User: How does this 63-residue minibinder sit on its target, a transcriptional regulator?

Target: MTDVSLEYVRKHQKAPMTHPLFDFDLKRVSRTHYITGKAAINFPHAGSTTGGWHFLSYFDRDSGIAKVSLAGIHYPDTTDFFGDAGVIDVTDELAMRGWSEDGKRLFMADHCRAAADMVMKWVLSDSKHCNVEVADWFPSSETKQRLLEILNSGRRKLLAFDKLQKMEAWLSSQ

Starting design: NEELIRAILEILEKLREVGQADDDEAADIVEALERRDPTEVQLEVLLSMVQEEYAHYLARKGR

Predicted starting complex, target first:
């Protein structure tokens, strides 16, 4: 391969000249590719919280550090485990923060579903540690119970994947 | 900016060691720091995010 060929490839894989640090593409958001993970866990939904802290600048477009992590792309597709539990339409909430995509509805995991998706990413991985902290993130018994109900709804599928014991052991340590 | 980047990477590695950042998150941050020419404001926000996450982990561990 010549130097011209390398230069051609580099030029045609042009990185943005603007200041986004991470991929943020609302066009890819859908009910099946909803926003989840740390982005969703840090989103300050009205009337719901993960212990009272949220990083609001995470969704600040002008900072350039906004990141959209999507189910089925950056996280596993957990539909076969959890259905649509906790997947909510956030179009108006994001629009109030300056995030919109004309003609499109935007979907995000609520805090319980986001945590469940993070647990599933870990369960299906080779990593030693799950980064979800149930007691810290869900101090109220109501929200903790809801997280557990979502995780429990996936038990049959986890058994079929030979991963149920890994999740059960993690739950026992929470 | 070099000092901010070094501080971010140091805390990021600590988060990886204790399981509080997965490998994909760490790789995305490293690539951004190396290839996306972050501004000082962006670096300050990233540093604040990783510091707060690590501080939260340490507070929980001390219980």
């Amino acid at each position: 391969m010549t130097d011209v060929s390398l230069e051609y490839v580099r030029k045609h894989q042009k990185a943005p000249m603007t200041h986004p640090l991470f991929d943020f593409d609302l066009k890819r958001v859908s009910r099946t590719h909803y926003i989840t993970g740390k982005a969703a866990i840090n989103f300050p939904h009205a009337g719901s919280t993960t212990g009272g802290w949220h990083f609001l600048s995470y969704f600040d477009r002008d900072s350039g550090i906004a990141k959209v992590s999507l189910a089925g792309i950056h996280y596993p597709d957990t539909t076969d485990f959890f259905g649509d539990a906790g997947v909510i339409d956030v179009t108006d909430e994001l629009a109030m923060r300056g995030w919109s995509e004309d003609g499109k509805r935007l979907f995000m995991a609520d805090h319980c579903r986001a945590a469940a998706d993070m647990v599933m990413k870990w369960v299906l991985s080779d990593s030693k540690h799950c980064n979800v902290e149930v007691a810290d993130w869900f101090p109220s018994s109501e929200t903790k119970q809801r997280l557990l109900e979502i995780l429990n709804s996936g038990r049959r599928k986890l058994l079929a994947f030979d991963k149920l014991q890994k999740m059960e052991a993690w739950l026992s340590s929470q | 900016n070099e000092e901010l980047i070094r501080a971010i990477l140091e805390i990021l590695e600590k988060l990886r060691e204790v399981g509080q950042a997965d490998d994909d998150e760490a790789a995305d941050i490293v690539e951004a720091l190396e290839r996306r020419d972050p501004t000082e404001v962006q670096l300050e926000v990233l540093l604040s995010m990783v510091q707060e996450e690590y501080a939260h982990y340490l507070a929980r561990k001390g219980r």

Advisor: Binder helices 2 and 3 cover the target's hydrophobic Leu21, Phe22, Phe55 and Ile65, with salt bridges to target Lys38, Lys67, Lys121, Glu133 and Asp136. All structures and effects here come from comparing computed predictions, not from measurement.

User: True or false: Ala21Tyr + Arg36Lys + Gln42Asn in the binder strengthens binding.

Advisor: False; predicted binding gets weaker. Originally, binder Arg36 and Gln42 touch target Leu21, and Gln42 hydrogen-bonds to the target's His19 backbone. The variant cannot be placed reliably, and no single mutation can be blamed.

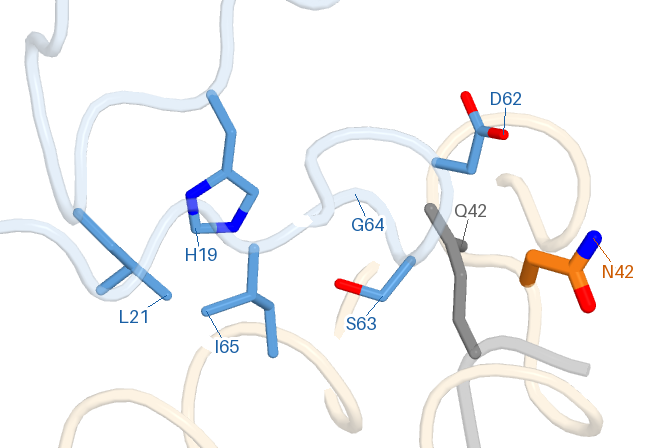
Gln42Asn near target His19, Leu21 and Ile65, with the old side chain gray, the new orange and target residues blue. Throughout, dashed lines are the polar contacts of just the one model drawn; some don't hold up in repeat predictions, and the text doesn't count them.

User: Would swapping the starting design for Leu12Ala improve our hit?

Advisor: Yes, a predicted improvement, making it the current lead. Neither side chain at this helix 1 position steadily touches the target. Binder Glu25 gains a hydrogen bond to target Asn131 and binder Val45 meets target Ser63, suggesting an indirect effect.

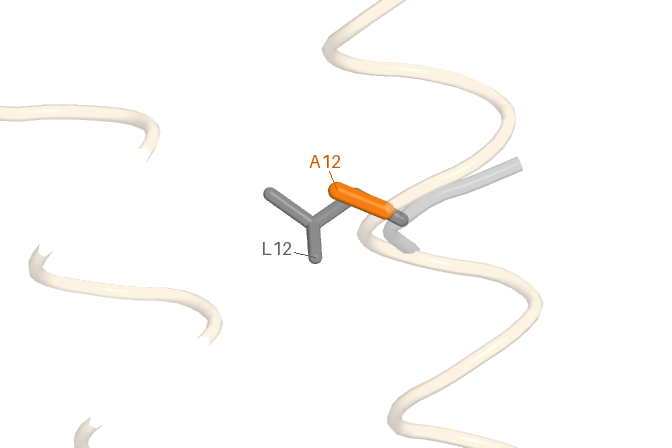
Leu12Ala, with no target residue close enough to draw.

User: Is binding preserved with Asp24Ile + Arg36Trp?

Advisor: No, it's predicted to fall sharply, with no dependable pose. In the current lead, Asp24 pairs with target Lys121 and Arg36 rests against target Leu21. Isoleucine cannot form that salt bridge, and tryptophan may be too bulky.

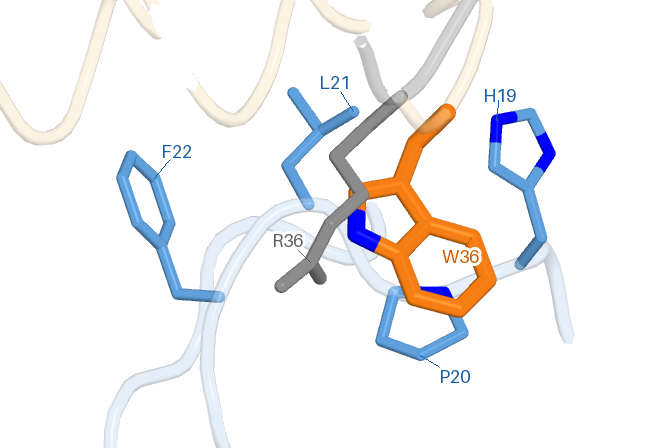
Arg36Trp laid onto the earlier pose, beside target His19, Leu21 and Phe22.

User: Is Arg60Lys likely to hurt the interaction?

Advisor: No, the modelled interaction stays about the same. On helix 3, arginine pairs with target Glu133 and Asp136; lysine keeps only Asp136, which may suffice. The current lead retains arginine.

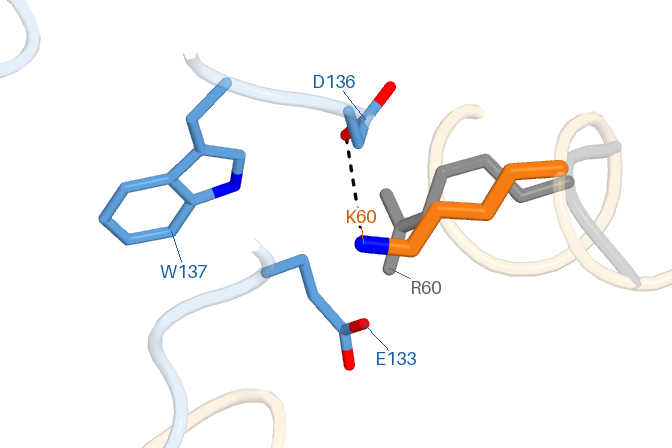
Arg60Lys beside target Glu133 and Asp136.

User: Does Ala21Ile + Met49Gln strengthen, weaken or preserve binding?

Advisor: Strengthens, by this prediction, and it becomes the current lead. Binder loop residue 21 only grazes the target either way. On helix 3, Gln49 still touches target Ile65, adds Phe55 and turns a Ser57 contact into a hydrogen bond. Target Asp136 trades its salt bridge with binder Arg60 for a hydrogen bond with binder His56. Either mutation could be responsible.

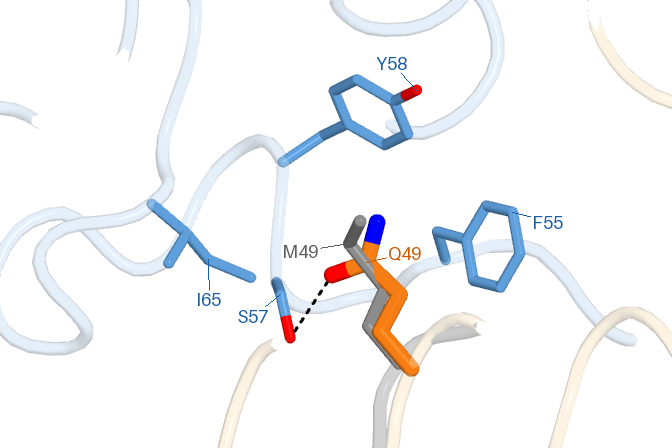
Met49Gln among target Phe55, Ser57, Tyr58 and Ile65.

User: Is Val18Glu + Ile21Leu + Pro38Ser a help, a hindrance, or neither?

Advisor: A major predicted hindrance, leaving the pose uncertain. Binder Val18 and Ile21 only skim the target, whereas Pro38 lies against target Leu21. Serine may loosen that binder loop, though its effect isn't isolated.

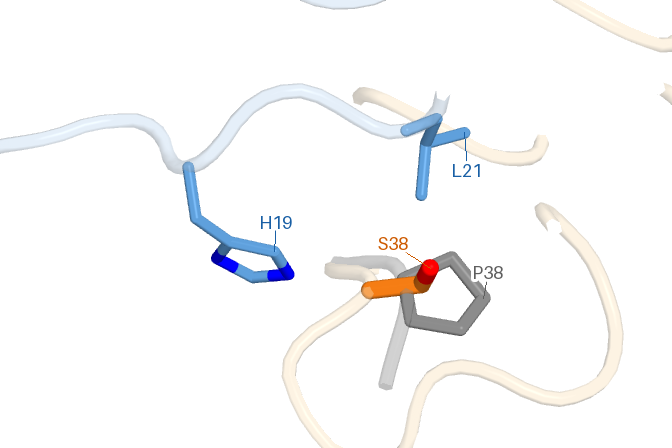
Pro38Ser laid onto the earlier pose, near target His19 and Leu21.

User: True or false: Ser48Ala + Gln49Met + Glu52Gln strengthens binding.

Advisor: True, predicted binding improves greatly, and this becomes the current lead. On helix 3, Ser48 and Glu52 have no lasting contacts, whereas Ala48 meets target Phe55 and Gln52 hydrogen-bonds to the target's His54 backbone. Restored Met49 gives up target Ser57 and Ile65 but lies against Phe55 and Tyr58. Nonpolar cover plausibly suits these aromatic rings, though the credit belongs to the trio.

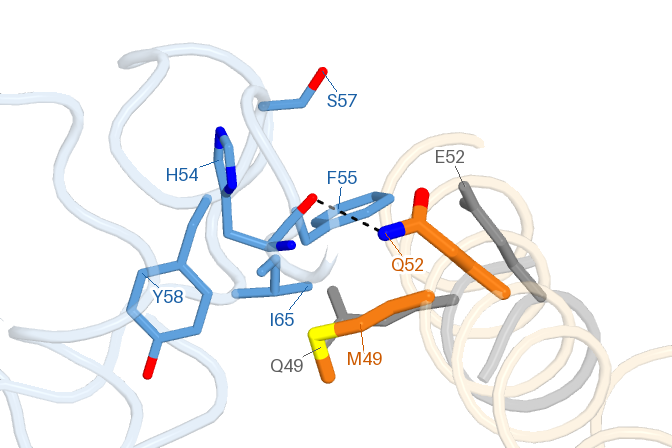
Gln49Met + Glu52Gln beside target His54, Phe55 and Tyr58.

User: Would swapping the current lead for Ala32Leu + Arg63Tyr improve our hit?

Advisor: No, a predicted setback. Leu32 on helix 2 touches target Leu21 and Phe22, as alanine does, but binder residues 36 and 37 lose their backbone hydrogen bonds to target His19. Terminal Tyr63 also forfeits arginine's salt bridge to target Asp136. Either loss could matter.

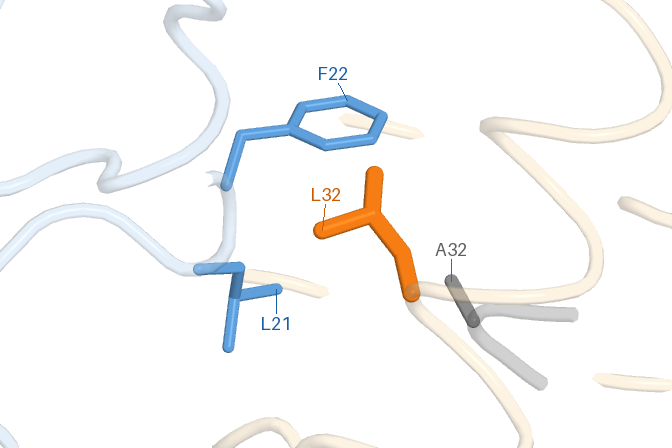
Ala32Leu beside target Leu21 and Phe22.

User: Is binding preserved with Asp28Ser + Arg36Trp?

Advisor: No, computed binding is greatly reduced, and no trustworthy pose emerges. Binder Asp28 pairs with target Lys67, and binder Arg36 with target Asp23. Neutral replacements cannot keep those salt bridges, which may explain the drop.

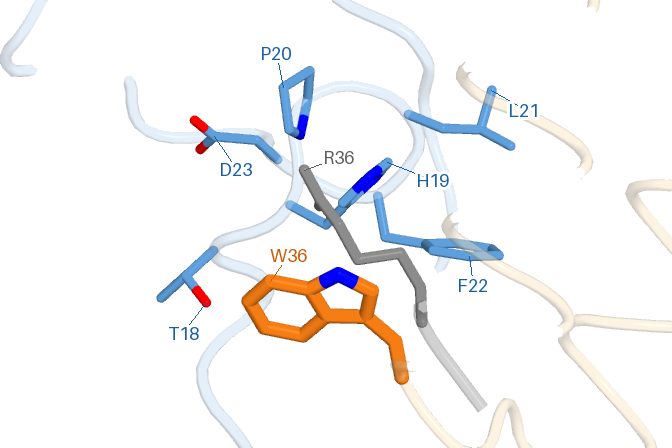
Arg36Trp near target His19, Leu21 and Asp23.

User: Is Gln42Asp likely to hurt the interaction?

Advisor: Yes, it's predicted to hurt badly. Glutamine on helix 3 reaches the target's His19 backbone and Leu21; aspartate holds no steady contact, and the binder sits differently. A shorter, charged side chain lacking an amide donor seems a poor substitute.

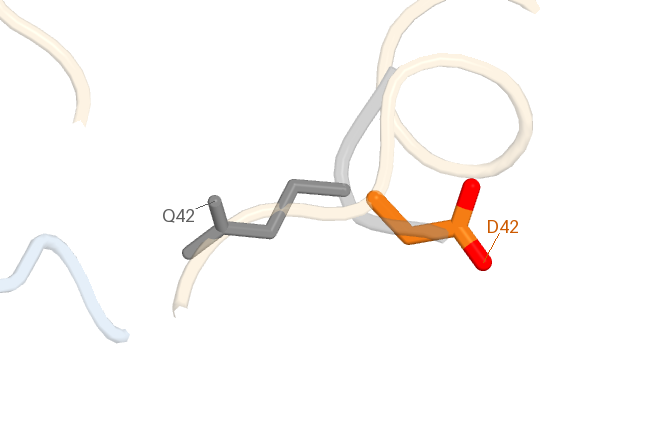
Gln42Asp with the old binder laid onto the new pose and no target residue near enough to draw.

User: What's your estimate for Val45Met + Leu46Phe: stronger, weaker or preserved binding?

Advisor: Much weaker, as modelled. On helix 3, Met45 keeps target Ser63 and Ile65 but loses Phe55, while residue 46 still meets target Phe22. Binder Gln42 gains a hydrogen bond, but contacts with target His54, Trp53 and Glu133 are lost. The added bulk may displace the helix.

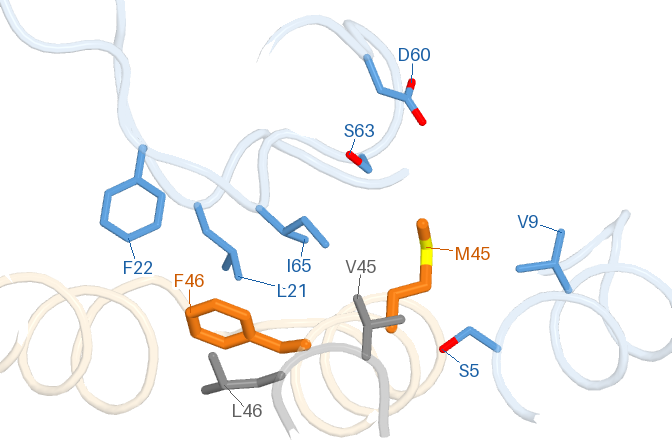
Val45Met + Leu46Phe near target Phe22, Ser63 and Ile65.

User: What's the verdict on Gln42Asn alone: help, hindrance, or neither?

Advisor: A severe hindrance in the prediction, with no reliable placement. Asparagine keeps the amide but is one carbon shorter, suggesting that reaching the target's His19 backbone takes glutamine's length.

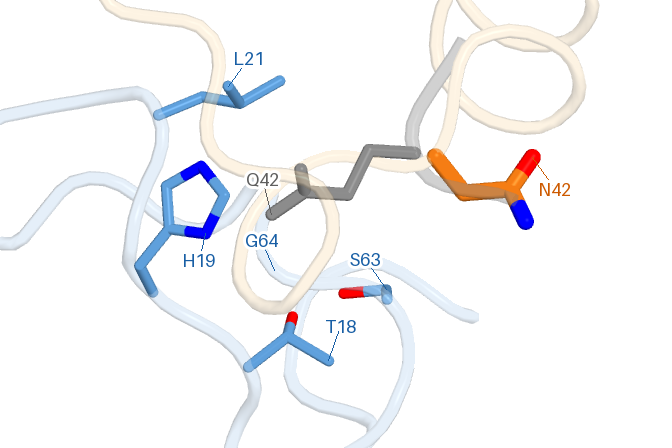
Gln42Asn laid onto the earlier pose, near target His19 and Leu21.

User: True or false: Gly19Asp + Gln42Ser + Ala48Gln strengthens binding.

Advisor: False; predicted binding gets far weaker and the pose is unresolved. Binder Gly19 scarcely meets the target, while Ala48 touches target Phe55. Shortening binder Gln42 again is a plausible cause, though the other mutations may contribute.

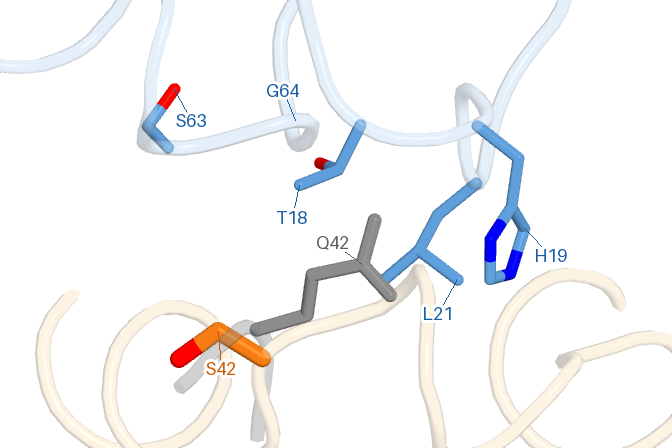
Gln42Ser laid onto the earlier pose, near target His19 and Leu21.

User: Would switching to Glu17Asp + Val18Ile + Ala59Glu improve our hit?

Advisor: No, it's predicted to be a lateral change, and isn't kept. Helix 1 residues 17 and 18 brush target His129 before and after, and binder residue 59 loses only a glancing contact with target Trp53. These positions appear peripheral.

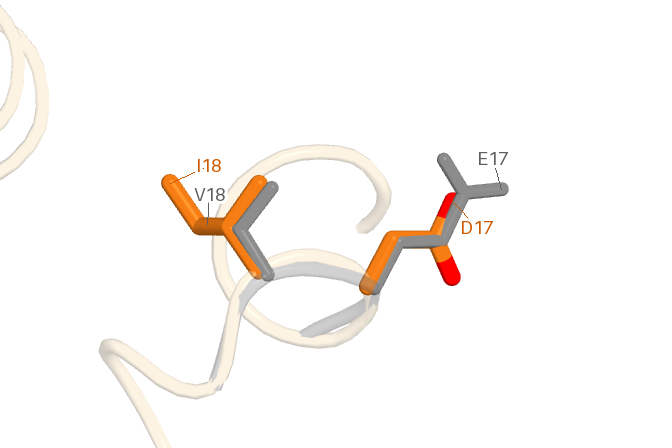
Glu17Asp + Val18Ile, with no target residue close enough to draw.

User: Is binding preserved with Ala32Ser?

Advisor: Yes, essentially preserved in the prediction. Serine, also small, keeps contact with target Leu21 and Phe22 and adds a hydrogen bond to the Leu21 backbone. The cost of burying a hydroxyl may offset that bond. Alanine stays.

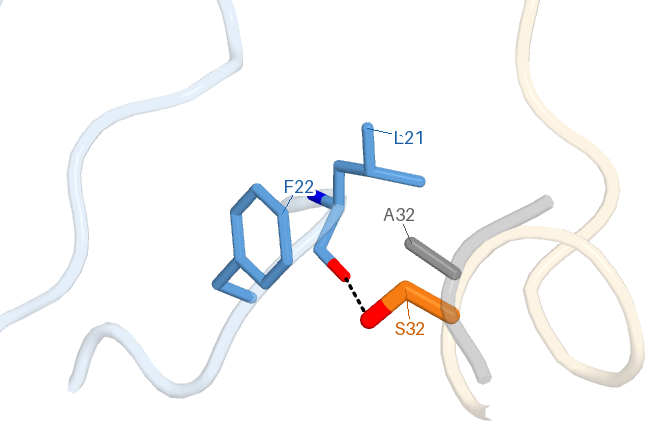
Ala32Ser beside target Leu21 and Phe22.

User: Is Gly19Thr + Glu25Ile + Asp37Tyr likely to hurt the interaction?

Advisor: Yes, it's expected to hurt greatly, and the variant has no convincing pose. Binder Glu25 on helix 2 pairs with target Lys38 and hydrogen-bonds to Asn131, which isoleucine's side chain cannot do. Binder Asp37's backbone hydrogen bond with target His19 may also suffer.

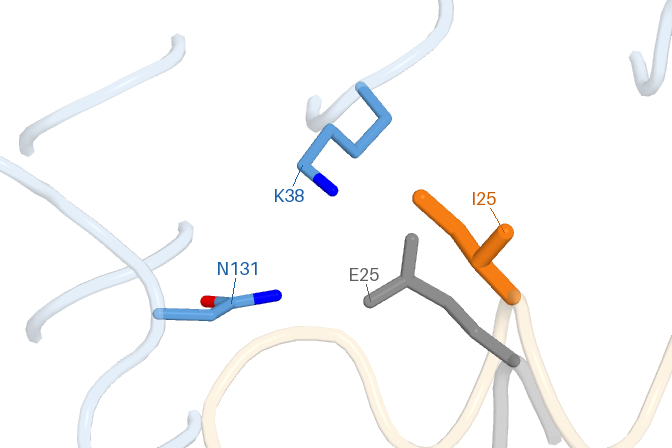
Glu25Ile laid onto the earlier pose, beside target Lys38 and Asn131.

User: Does His56Tyr + Arg63Met strengthen, weaken or preserve binding?

Advisor: Weakens it greatly, by this prediction. Tyr56 on helix 3 leans on target Trp53 as histidine does, while Met63 loses the salt bridge to target Asp136. That loss may contribute, but the contacts don't fully explain so large a drop.

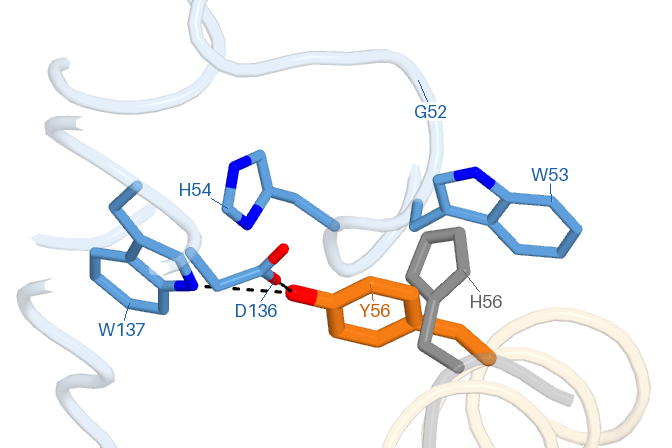
His56Tyr near target Trp53 and Asp136.

User: Is Arg36Gln a help, a hindrance, or neither?

Advisor: Neither, as modelled, so arginine stays. Glutamine keeps the backbone hydrogen bond with target His19 and the Leu21 contact. The salt bridge to target Asp23 disappears, so it seems dispensable.

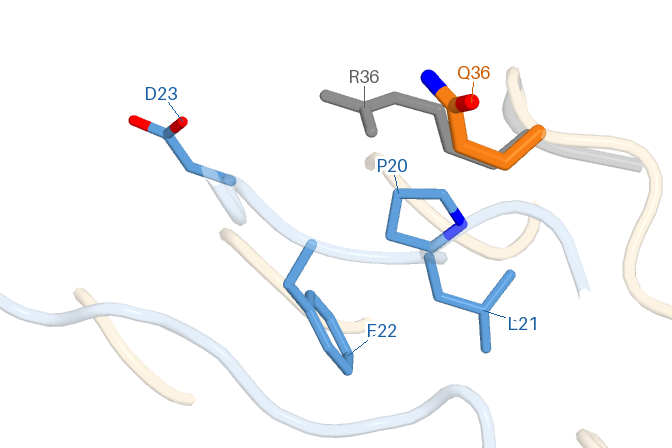
Arg36Gln beside target Leu21 and Asp23.

User: True or false: Gln20Val + Thr39Asn strengthens binding.

Advisor: False; predicted binding is essentially unchanged, and neither is kept. Both binder loop positions make only marginal contact in the current lead. Val20 gains a backbone hydrogen bond to target Lys38, while residue 39 grazes target Thr18 instead of His19.

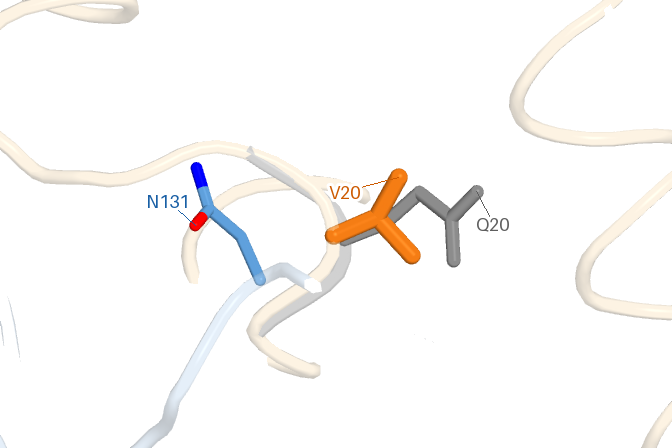
Gln20Val near target Asn131.

User: Which design comes out best overall?

Advisor: The one carrying Leu12Ala + Ala21Ile + Ser48Ala + Glu52Gln, with Met49 restored. It is predicted to bind far better than the start, with a confidently modelled interface.

Final design: NEELIRAILEIAEKLREVGQIDDDEAADIVEALERRDPTEVQLEVLLAMVQQEYAHYLARKGR

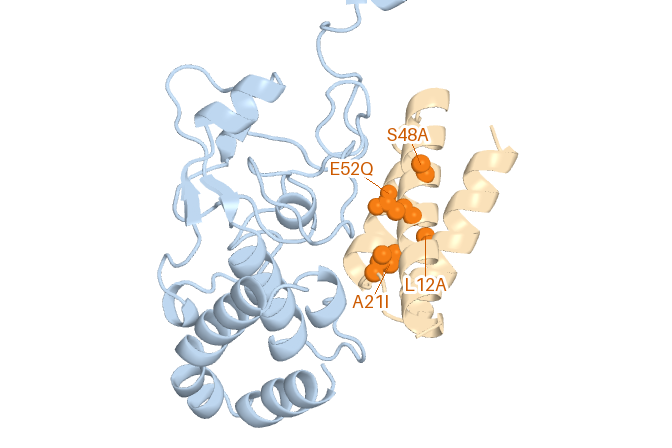
The final complex, with the target pale blue, the binder pale orange and side chains that differ from the start as orange spheres.

User: What does this target want from a binder?

Advisor: The predictions favor glutamine at binder position 42, long enough to reach the target's His19 backbone. Along helix 3, they favor nonpolar Val45, Leu46, Ala48 and Met49 over target Phe22, Phe55, Tyr58 and Ile65, with binder Gln52 and His56 meeting target His54 and Trp53. Around target Leu21, they favor binder Pro38, alanine or serine at 32, and arginine or glutamine at 36. Binder acids at 22, 24, 25, 28 and 53 complement the target's lysines, while arginine or lysine at 60 and arginine at 63 face target Asp136.

The clearest thing to avoid is shortening binder Gln42. With less certainty, because those mutations come in combinations, the predictions also disfavor extra bulk at binder positions 32, 36, 45 and 46, and removing the charges at 24, 25, 28 and 63.